User: How can an antibody grip a site where hydrophobic strand residues lie between a glycine-rich loop, offering mostly backbone, and an acidic tail? The target is a DUF2158 domain-containing protein from Bradyrhizobium.

Target: MELKAGDIVMLKSGGQPLTVADVKGDDVTCLWMGAEGDLFRETLPLAVLERLEEVDEDEDEDDDDEE

Starting Fv: VH: EVQLVESGGGLVQPGGSLRLSCAASGFTFSDFSMNWVRQAPGKGLEWVGEIIVFKKYRTTHYAESVKGRFTISRDDSKNSLYLQMNSLKTEDTAVYYCARDGRNYGATLSEADQEDPWGQGTTVTVSS VL: DIVMTQTPLSLSVTPGQPASISCKSSQSVVDLLGYTLLNWVLQKPGQSPQRLIYEVSNRLSGVPDRFSGSGSGTDFTLKISRVEAEDVGVYYCMQDLKYQTFGQGTKLEIK

Folding the sequences together gives this model.
Amino acid sequence: MELKAGDIVMLKSGGQPLTVADVKGDDVTCLWMGAEGDLFRETLPLAVLERLEEVDEDEDEDDDDEE
Amino acid sequence: EVQLVESGGGLVQPGGSLRLSCAASGFTFSDFSMNWVRQAPGKGLEWVGEIIVFKKYRTTHYAESVKGRFTISRDDSKNSLYLQMNSLKTEDTAVYYCARDGRNYGATLSEADQEDPWGQGTTVTVSS
Amino acid sequence: DIVMTQTPLSLSVTPGQPASISCKSSQSVVDLLGYTLLNWVLQKPGQSPQRLIYEVSNRLSGVPDRFSGSGSGTDFTLKISRVEAEDVGVYYCMQDLKYQTFGQGTKLEIK
Repeated sequence: MELKAGDIVMLKSGGQPLTVADVKGDDVTCLWMGAEGDLFRETLPLAVLERLEEVDEDEDEDDDDEE
Repeated sequence: EVQLVESGGGLVQPGGSLRLSCAASGFTFSDFSMNWVRQAPGKGLEWVGEIIVFKKYRTTHYAESVKGRFTISRDDSKNSLYLQMNSLKTEDTAVYYCARDGRNYGATLSEADQEDPWGQGTTVTVSS
Repeated sequence: DIVMTQTPLSLSVTPGQPASISCKSSQSVVDLLGYTLLNWVLQKPGQSPQRLIYEVSNRLSGVPDRFSGSGSGTDFTLKISRVEAEDVGVYYCMQDLKYQTFGQGTKLEIK
């Protein structure tokens, strides 16, 4: 699995989606917002992360398909 | 009034396939992760799988007992969740429920988020 | 992964008396925001499950205040201050931090 800044990931152990800020080898710096708007940052091992796939355009099938 | 309605259950032989549907109404379906949970006759609740939603991003996870055989999908334009079940086994016999995922990701909660919609369930029977 | 263990598995209660159900998780169910993702679900006879309590102690809409949840760490409790006939069913604790894991269920009956 190859990650880059801007990718959305989540811990394989569960919890909320995180944004990748930086990747240095197997060290992945992740960002998320707290309930009060605080920005949190943690560096996590690549092995504990799962990348979420963007479902864009044709597969999203949202209300933008109207008309 | 938040509602979920499952359909597509039936009798099928081992090795067969079946596709379940879950029609959602009363909430913004595209904003919510969804779960499939089943209950074998006389048994407790067993999680089957989920489709996680975050903005335009999606991911699916499955219980080990169904991984590789079941596939969860959704069509947000039709407010529908699906469970494709392949290579069915007798131990897959159960009532299958769709359920909206609880709001535990720090997203803004609304009045609808204080309801816990589960469908009425659809029965899948796998027997020779 | 996260195992939920309930005690007792069966409970027979005289109407008007209290009931208490224990649930233990095999590991922490606290997310990165500090929310404890412990839920209580009731399935009445012949009905679909319904969630009663989320985040340990918060009742969902329509749940009577005789139901209360508490707990910390890995130990959680559901209490019914005065059991009524309509409370009959199977109660499950459930964590939703990593996927969903249900306890074995506690069958509540009226004596």

Expert: In principle, it must cover nonpolar surface while replacing the hydrogen bonds that buried polar groups would otherwise make with water. All structures here are model-generated, and the binding effects are predicted from those interfaces rather than measured. Numbering is sequential along each chain.

User: What happens with VH tyrosine 105 to tryptophan plus VH alanine 112 to proline, both in CDR-H3?

Expert: The starting design has no reliable placement on the target, so neither original residue has assignable contacts. Predicted affinity is essentially unchanged. The mutant's placement is also uncertain, and the start remains the incumbent, the best design so far.

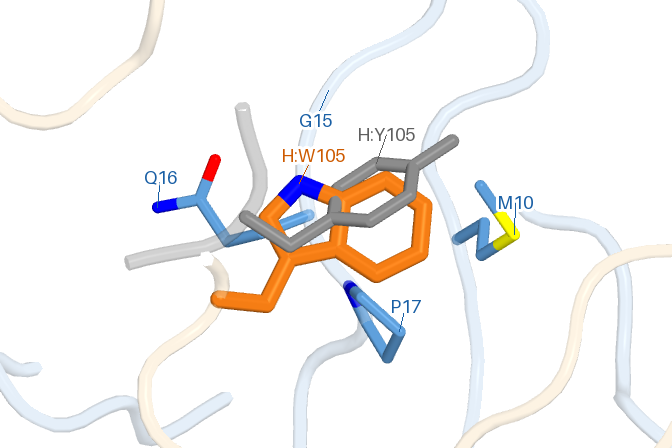
VH tyrosine 105 to tryptophan, with the old side chain gray, the new one orange, and target Met10, Gly15, Gln16 and Pro17 blue. These views use one predicted model apiece and draw its polar contacts as dashes; some don't hold up in repeat predictions, and the text doesn't count them.

User: And VH tyrosine 105 to threonine?

Expert: With Tyr105's partners still undefined, this mutant is predicted to bind worse. Losing aromatic surface may matter, but there are no dependable contacts to explain it.

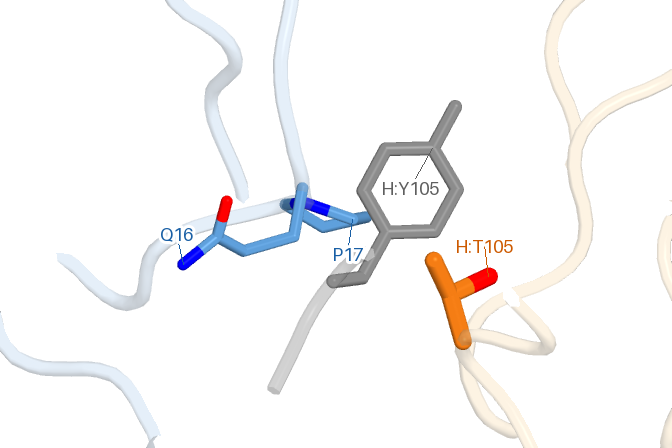
VH tyrosine 105 to threonine near target Gln16 and Pro17, with the old binder laid onto the new pose.

User: What about VH tyrosine 57 to tryptophan, in CDR-H2?

Expert: Tyr57 likewise has no assignable partners. The mutation is predicted to improve binding and is carried forward. The antibody now has a defined position, with VH Trp57 against target Ile8, Leu52, Glu53 and Glu54. The larger ring probably covers more of these hydrophobic side chains and the glutamates' carbon stems.

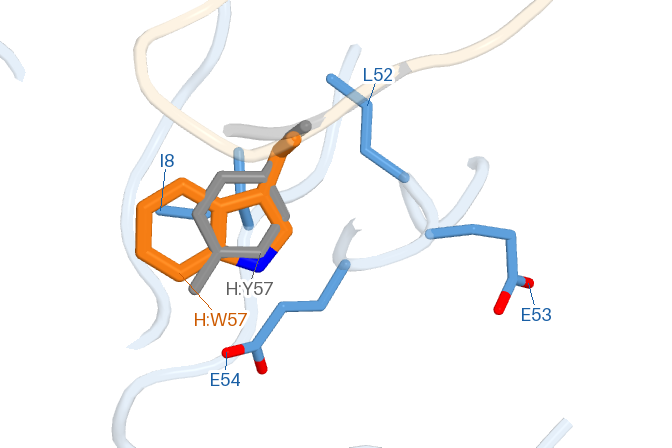
VH tyrosine 57 to tryptophan among target Ile8, Leu52, Glu53 and Glu54.

User: In the same loop, VH phenylalanine 54 to proline?

Expert: Phe54 rests on target Ile8 and Pro17. Predicted affinity falls sharply, and the mutant cannot be placed reliably. Proline removes the aromatic ring and constrains the backbone, and either could be responsible.

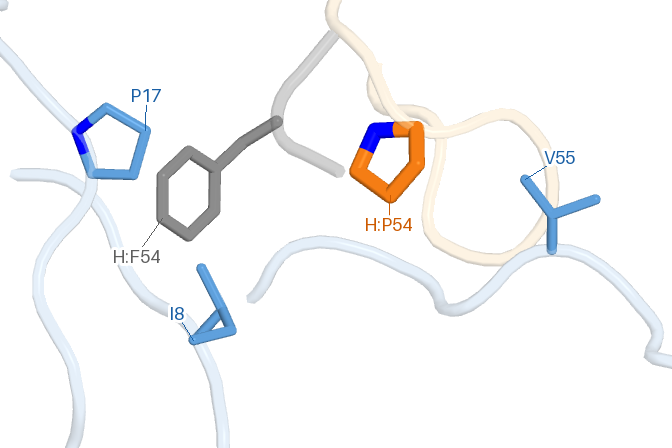
VH phenylalanine 54 to proline, laid onto the earlier design's pose beside target Ile8, Pro17 and Val55.

User: How about VH lysine 56 to threonine with VH tyrosine 105 to valine?

Expert: Lys56, in CDR-H2, forms a salt bridge with target Glu54 and a backbone hydrogen bond with Val55, while Tyr105 touches target Gln16 and Pro17. The pair underperforms in silico, leaving no trustworthy arrangement. Lost charge pairing or lost ring contact could explain it; their effects cannot be separated.

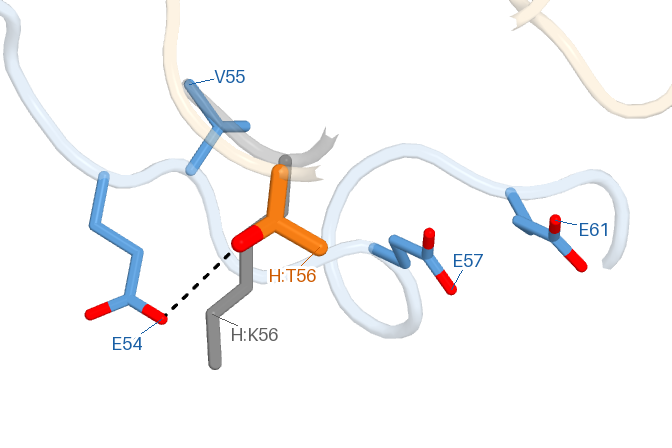
VH lysine 56 to threonine near target Glu54, Val55, Glu57 and Glu61.

User: What does VL leucine 32 to glycine do?

Expert: This CDR-L1 leucine sits against target Leu11 and Trp32. The mutation is predicted to impair binding, and the docking becomes uncertain. Glycine presumably leaves that hydrophobic patch uncovered and loosens the loop.

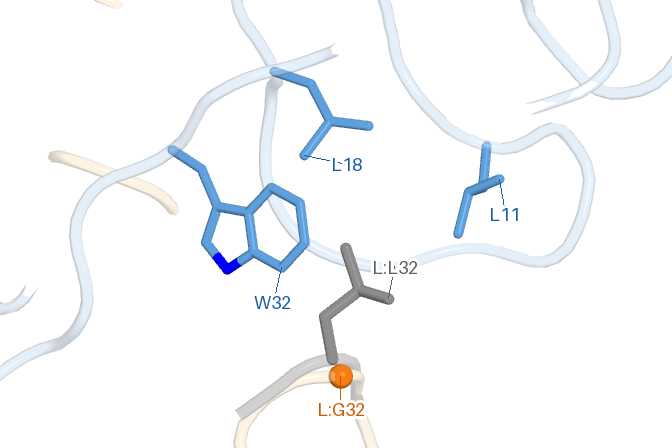
VL leucine 32 to glycine beside target Leu11, Leu18 and Trp32.

User: And VH phenylalanine 54 to methionine?

Expert: This replaces the ring lying on target Ile8 and Pro17, and predicted affinity falls. No new contacts can be trusted. Since methionine is also nonpolar, the position seems to favor a flat, rigid shape beyond hydrophobicity alone.

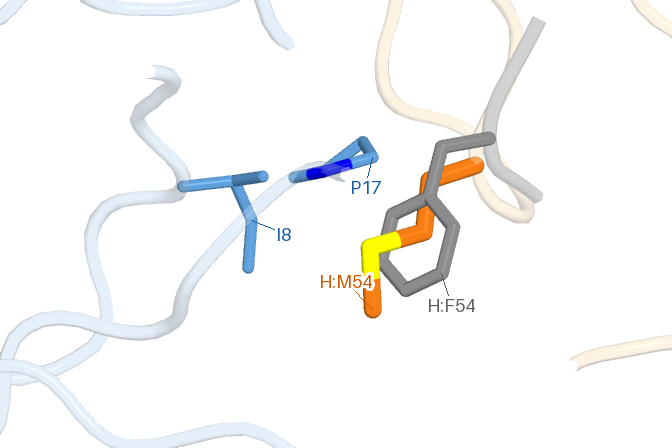
VH phenylalanine 54 to methionine beside target Ile8 and Pro17.

User: What about VL leucine 33 to tyrosine?

Expert: Leu33, in CDR-L1, contacts target Gln16 and Gly34. The mutant is predicted to bind worse and lacks a settled position. A bulky ring may fit poorly so near the target's backbone.

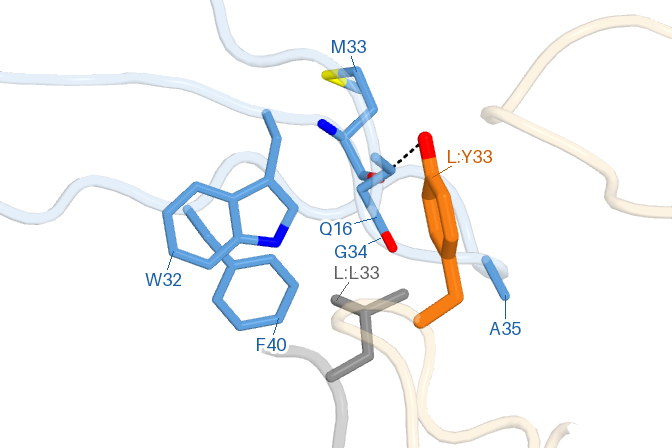
VL leucine 33 to tyrosine near target Gln16, Trp32, Gly34 and Ala35.

User: How does VL leucine 33 to alanine fare with VL leucine 37 to tyrosine?

Expert: Leu33 meets target Gln16 and Gly34, whereas Leu37, in the same loop, has no consistent partner. This mutant outperforms the incumbent in silico and replaces it. VL Ala33 makes a backbone-to-backbone hydrogen bond with target Ala35, VL Tyr37 grazes target Gly15 and Gln16, and VL Asp31 gains contact with that glycine. The smaller alanine may let the loop approach more closely, though neither mutation can be credited alone.

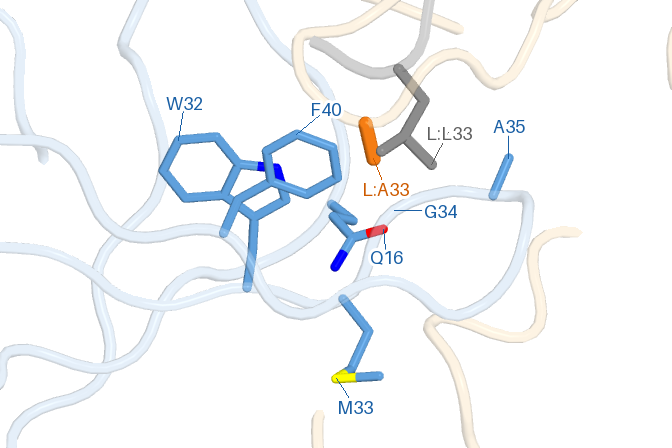
VL leucine 33 to alanine near target Gln16, Trp32, Gly34 and Ala35.

User: On this background, what about VH tyrosine 105 to tryptophan by itself?

Expert: Tyr105 lies against target Gln16 and Pro17. Predicted affinity rises, making this the incumbent. Trp105 keeps both contacts and reaches target Gly15, probably because a broader ring suits the exposed backbone there. Its earlier pairing with VH Pro112 shows no gain, which could reflect either the proline or the different background.

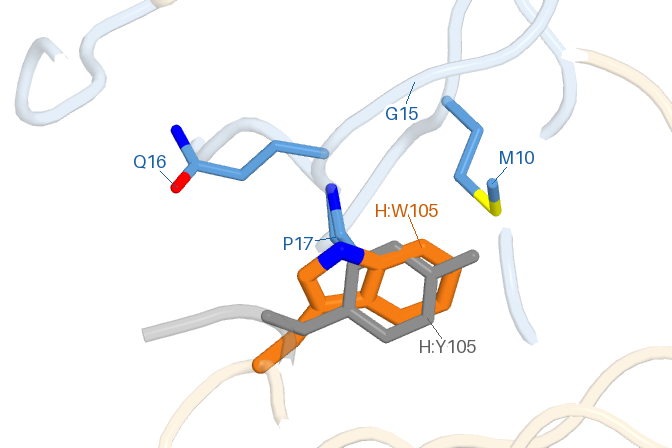
VH tyrosine 105 to tryptophan beside target Met10, Gly15, Gln16 and Pro17.

User: And VL leucine 97 to tyrosine, in CDR-L3?

Expert: Leu97 touches target Gly14 and shares a backbone hydrogen bond with Gly15. The mutation is predicted to impair binding. Tyrosine keeps those interactions and also leans on target Ser13 and Gly15. However, VL Asp31 loses its contact with target Gly15 and its hydrogen bond to Gln16, and VL Ala33 leaves target Gly34. Extra bulk in one loop apparently unseats its neighbor.

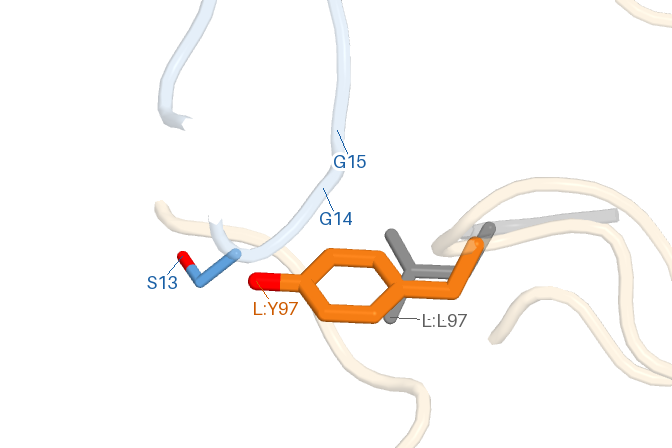
VL leucine 97 to tyrosine beside target Ser13, Gly14 and Gly15.

User: What about reverting VH tryptophan 57 to tyrosine?

Expert: Trp57 covers target Ile8, Leu52, Glu53 and Glu54. The reversion underperforms in silico. Tyrosine reaches the same residues, so the partners alone do not explain the difference; tryptophan may simply cover them more fully.

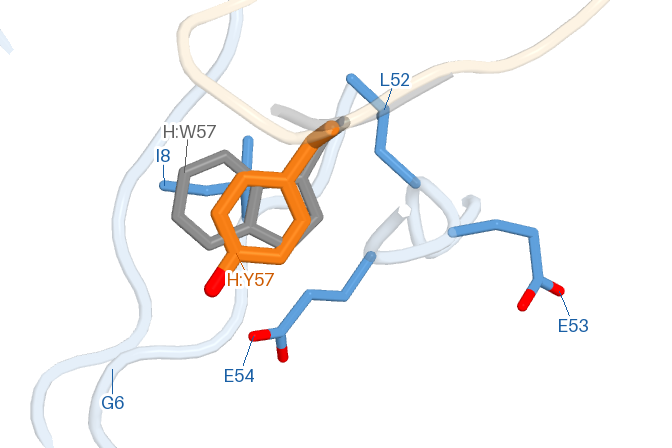
VH tryptophan 57 to tyrosine among target Ile8, Leu52, Glu53 and Glu54.

User: And VL leucine 32 to valine?

Expert: Leu32 occupies the patch formed by target Leu11 and Trp32. The mutant is predicted to bind better and becomes the incumbent. Valine retains both contacts, and its backbone gains a hydrogen bond to target Trp32. VL Lys98 also gains one to the backbone of target Lys12. A shorter side chain plausibly permits closer seating while preserving the hydrophobic contact that glycine cannot supply.

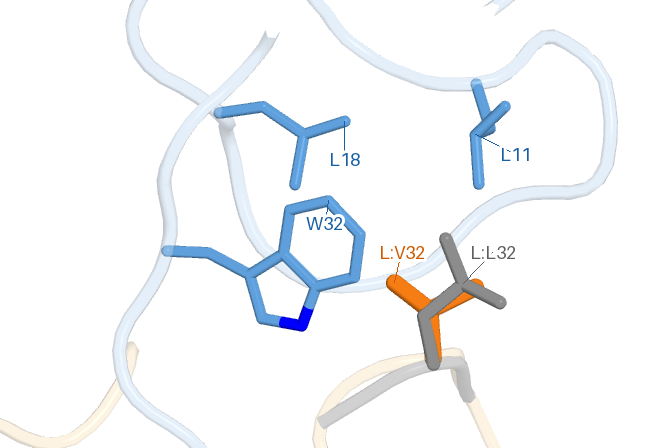
VL leucine 32 to valine beside target Leu11, Leu18 and Trp32.

User: What happens with VL alanine 33 to phenylalanine plus VL leucine 97 to arginine?

Expert: Ala33 touches target Gln16 and Gly34 and hydrogen-bonds to Ala35; Leu97 touches target Gly14 and hydrogen-bonds to Gly15. The mutant is predicted to bind far worse. The antibody shifts, with Phe33 against target Gln16, Leu18 and Trp32, and Arg97 bonded to target Ser13's backbone. Both original hydrogen bonds vanish, as do those from VL Asp31 and Val32, and Val32 leaves target Leu11. Either larger side chain might force the displacement.

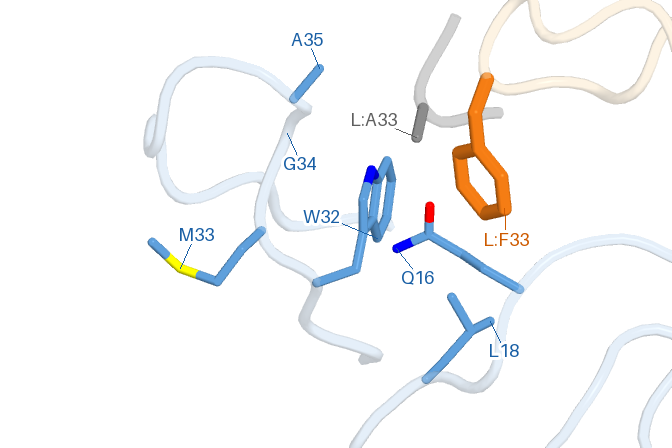
VL alanine 33 to phenylalanine near target Gln16, Leu18, Trp32 and Ala35.

User: And VL tyrosine 35 to histidine?

Expert: Tyr35, in CDR-L1, rests on target Ala35. Predicted affinity stays about level, so the incumbent stands. Histidine makes the same contact, suggesting that either ring suffices.

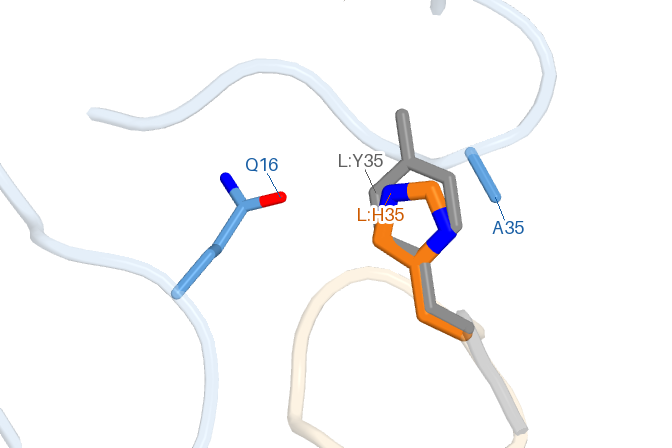
VL tyrosine 35 to histidine near target Gln16 and Ala35.

User: Which design ranks highest overall?

Expert: The one carrying VH Trp57 and Trp105 with VL Val32, Ala33 and Tyr37. It is predicted to bind far better than the start, through a confidently modelled interface.

Its sequence: VH: EVQLVESGGGLVQPGGSLRLSCAASGFTFSDFSMNWVRQAPGKGLEWVGEIIVFKKWRTTHYAESVKGRFTISRDDSKNSLYLQMNSLKTEDTAVYYCARDGRNWGATLSEADQEDPWGQGTTVTVSS VL: DIVMTQTPLSLSVTPGQPASISCKSSQSVVDVAGYTYLNWVLQKPGQSPQRLIYEVSNRLSGVPDRFSGSGSGTDFTLKISRVEAEDVGVYYCMQDLKYQTFGQGTKLEIK

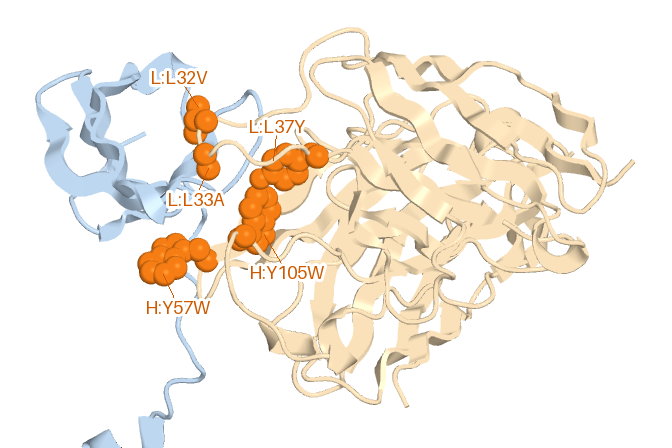
The whole final complex, with the target pale blue, the binder pale orange, and side chains differing from the start as orange spheres.

User: What does this target want from a binder?

Expert: In VH, the predictions favor broad aromatics: phenylalanine at 54 on target Ile8 and Pro17, tryptophan at 57 on target Ile8 and Leu52, and tryptophan at 105 across target Met10 and Gly15 to Pro17. Polar partners meet the acidic stretch, with VH Lys56 pairing with target Glu54 and VH Thr59 and His61 hydrogen-bonding to target Glu50, although no mutant isolates their contributions.

In VL, they favor compact side chains that leave room for backbone hydrogen bonds: valine at 32, alanine at 33 (accompanied by tyrosine at 37), and leucine at 97. Position 35 accepts tyrosine or histidine. They disfavor shrinking or removing the VH rings, stripping VL 32 to glycine, and adding bulk at VL 33 or 97, where new local contacts can come at the expense of the surrounding interface.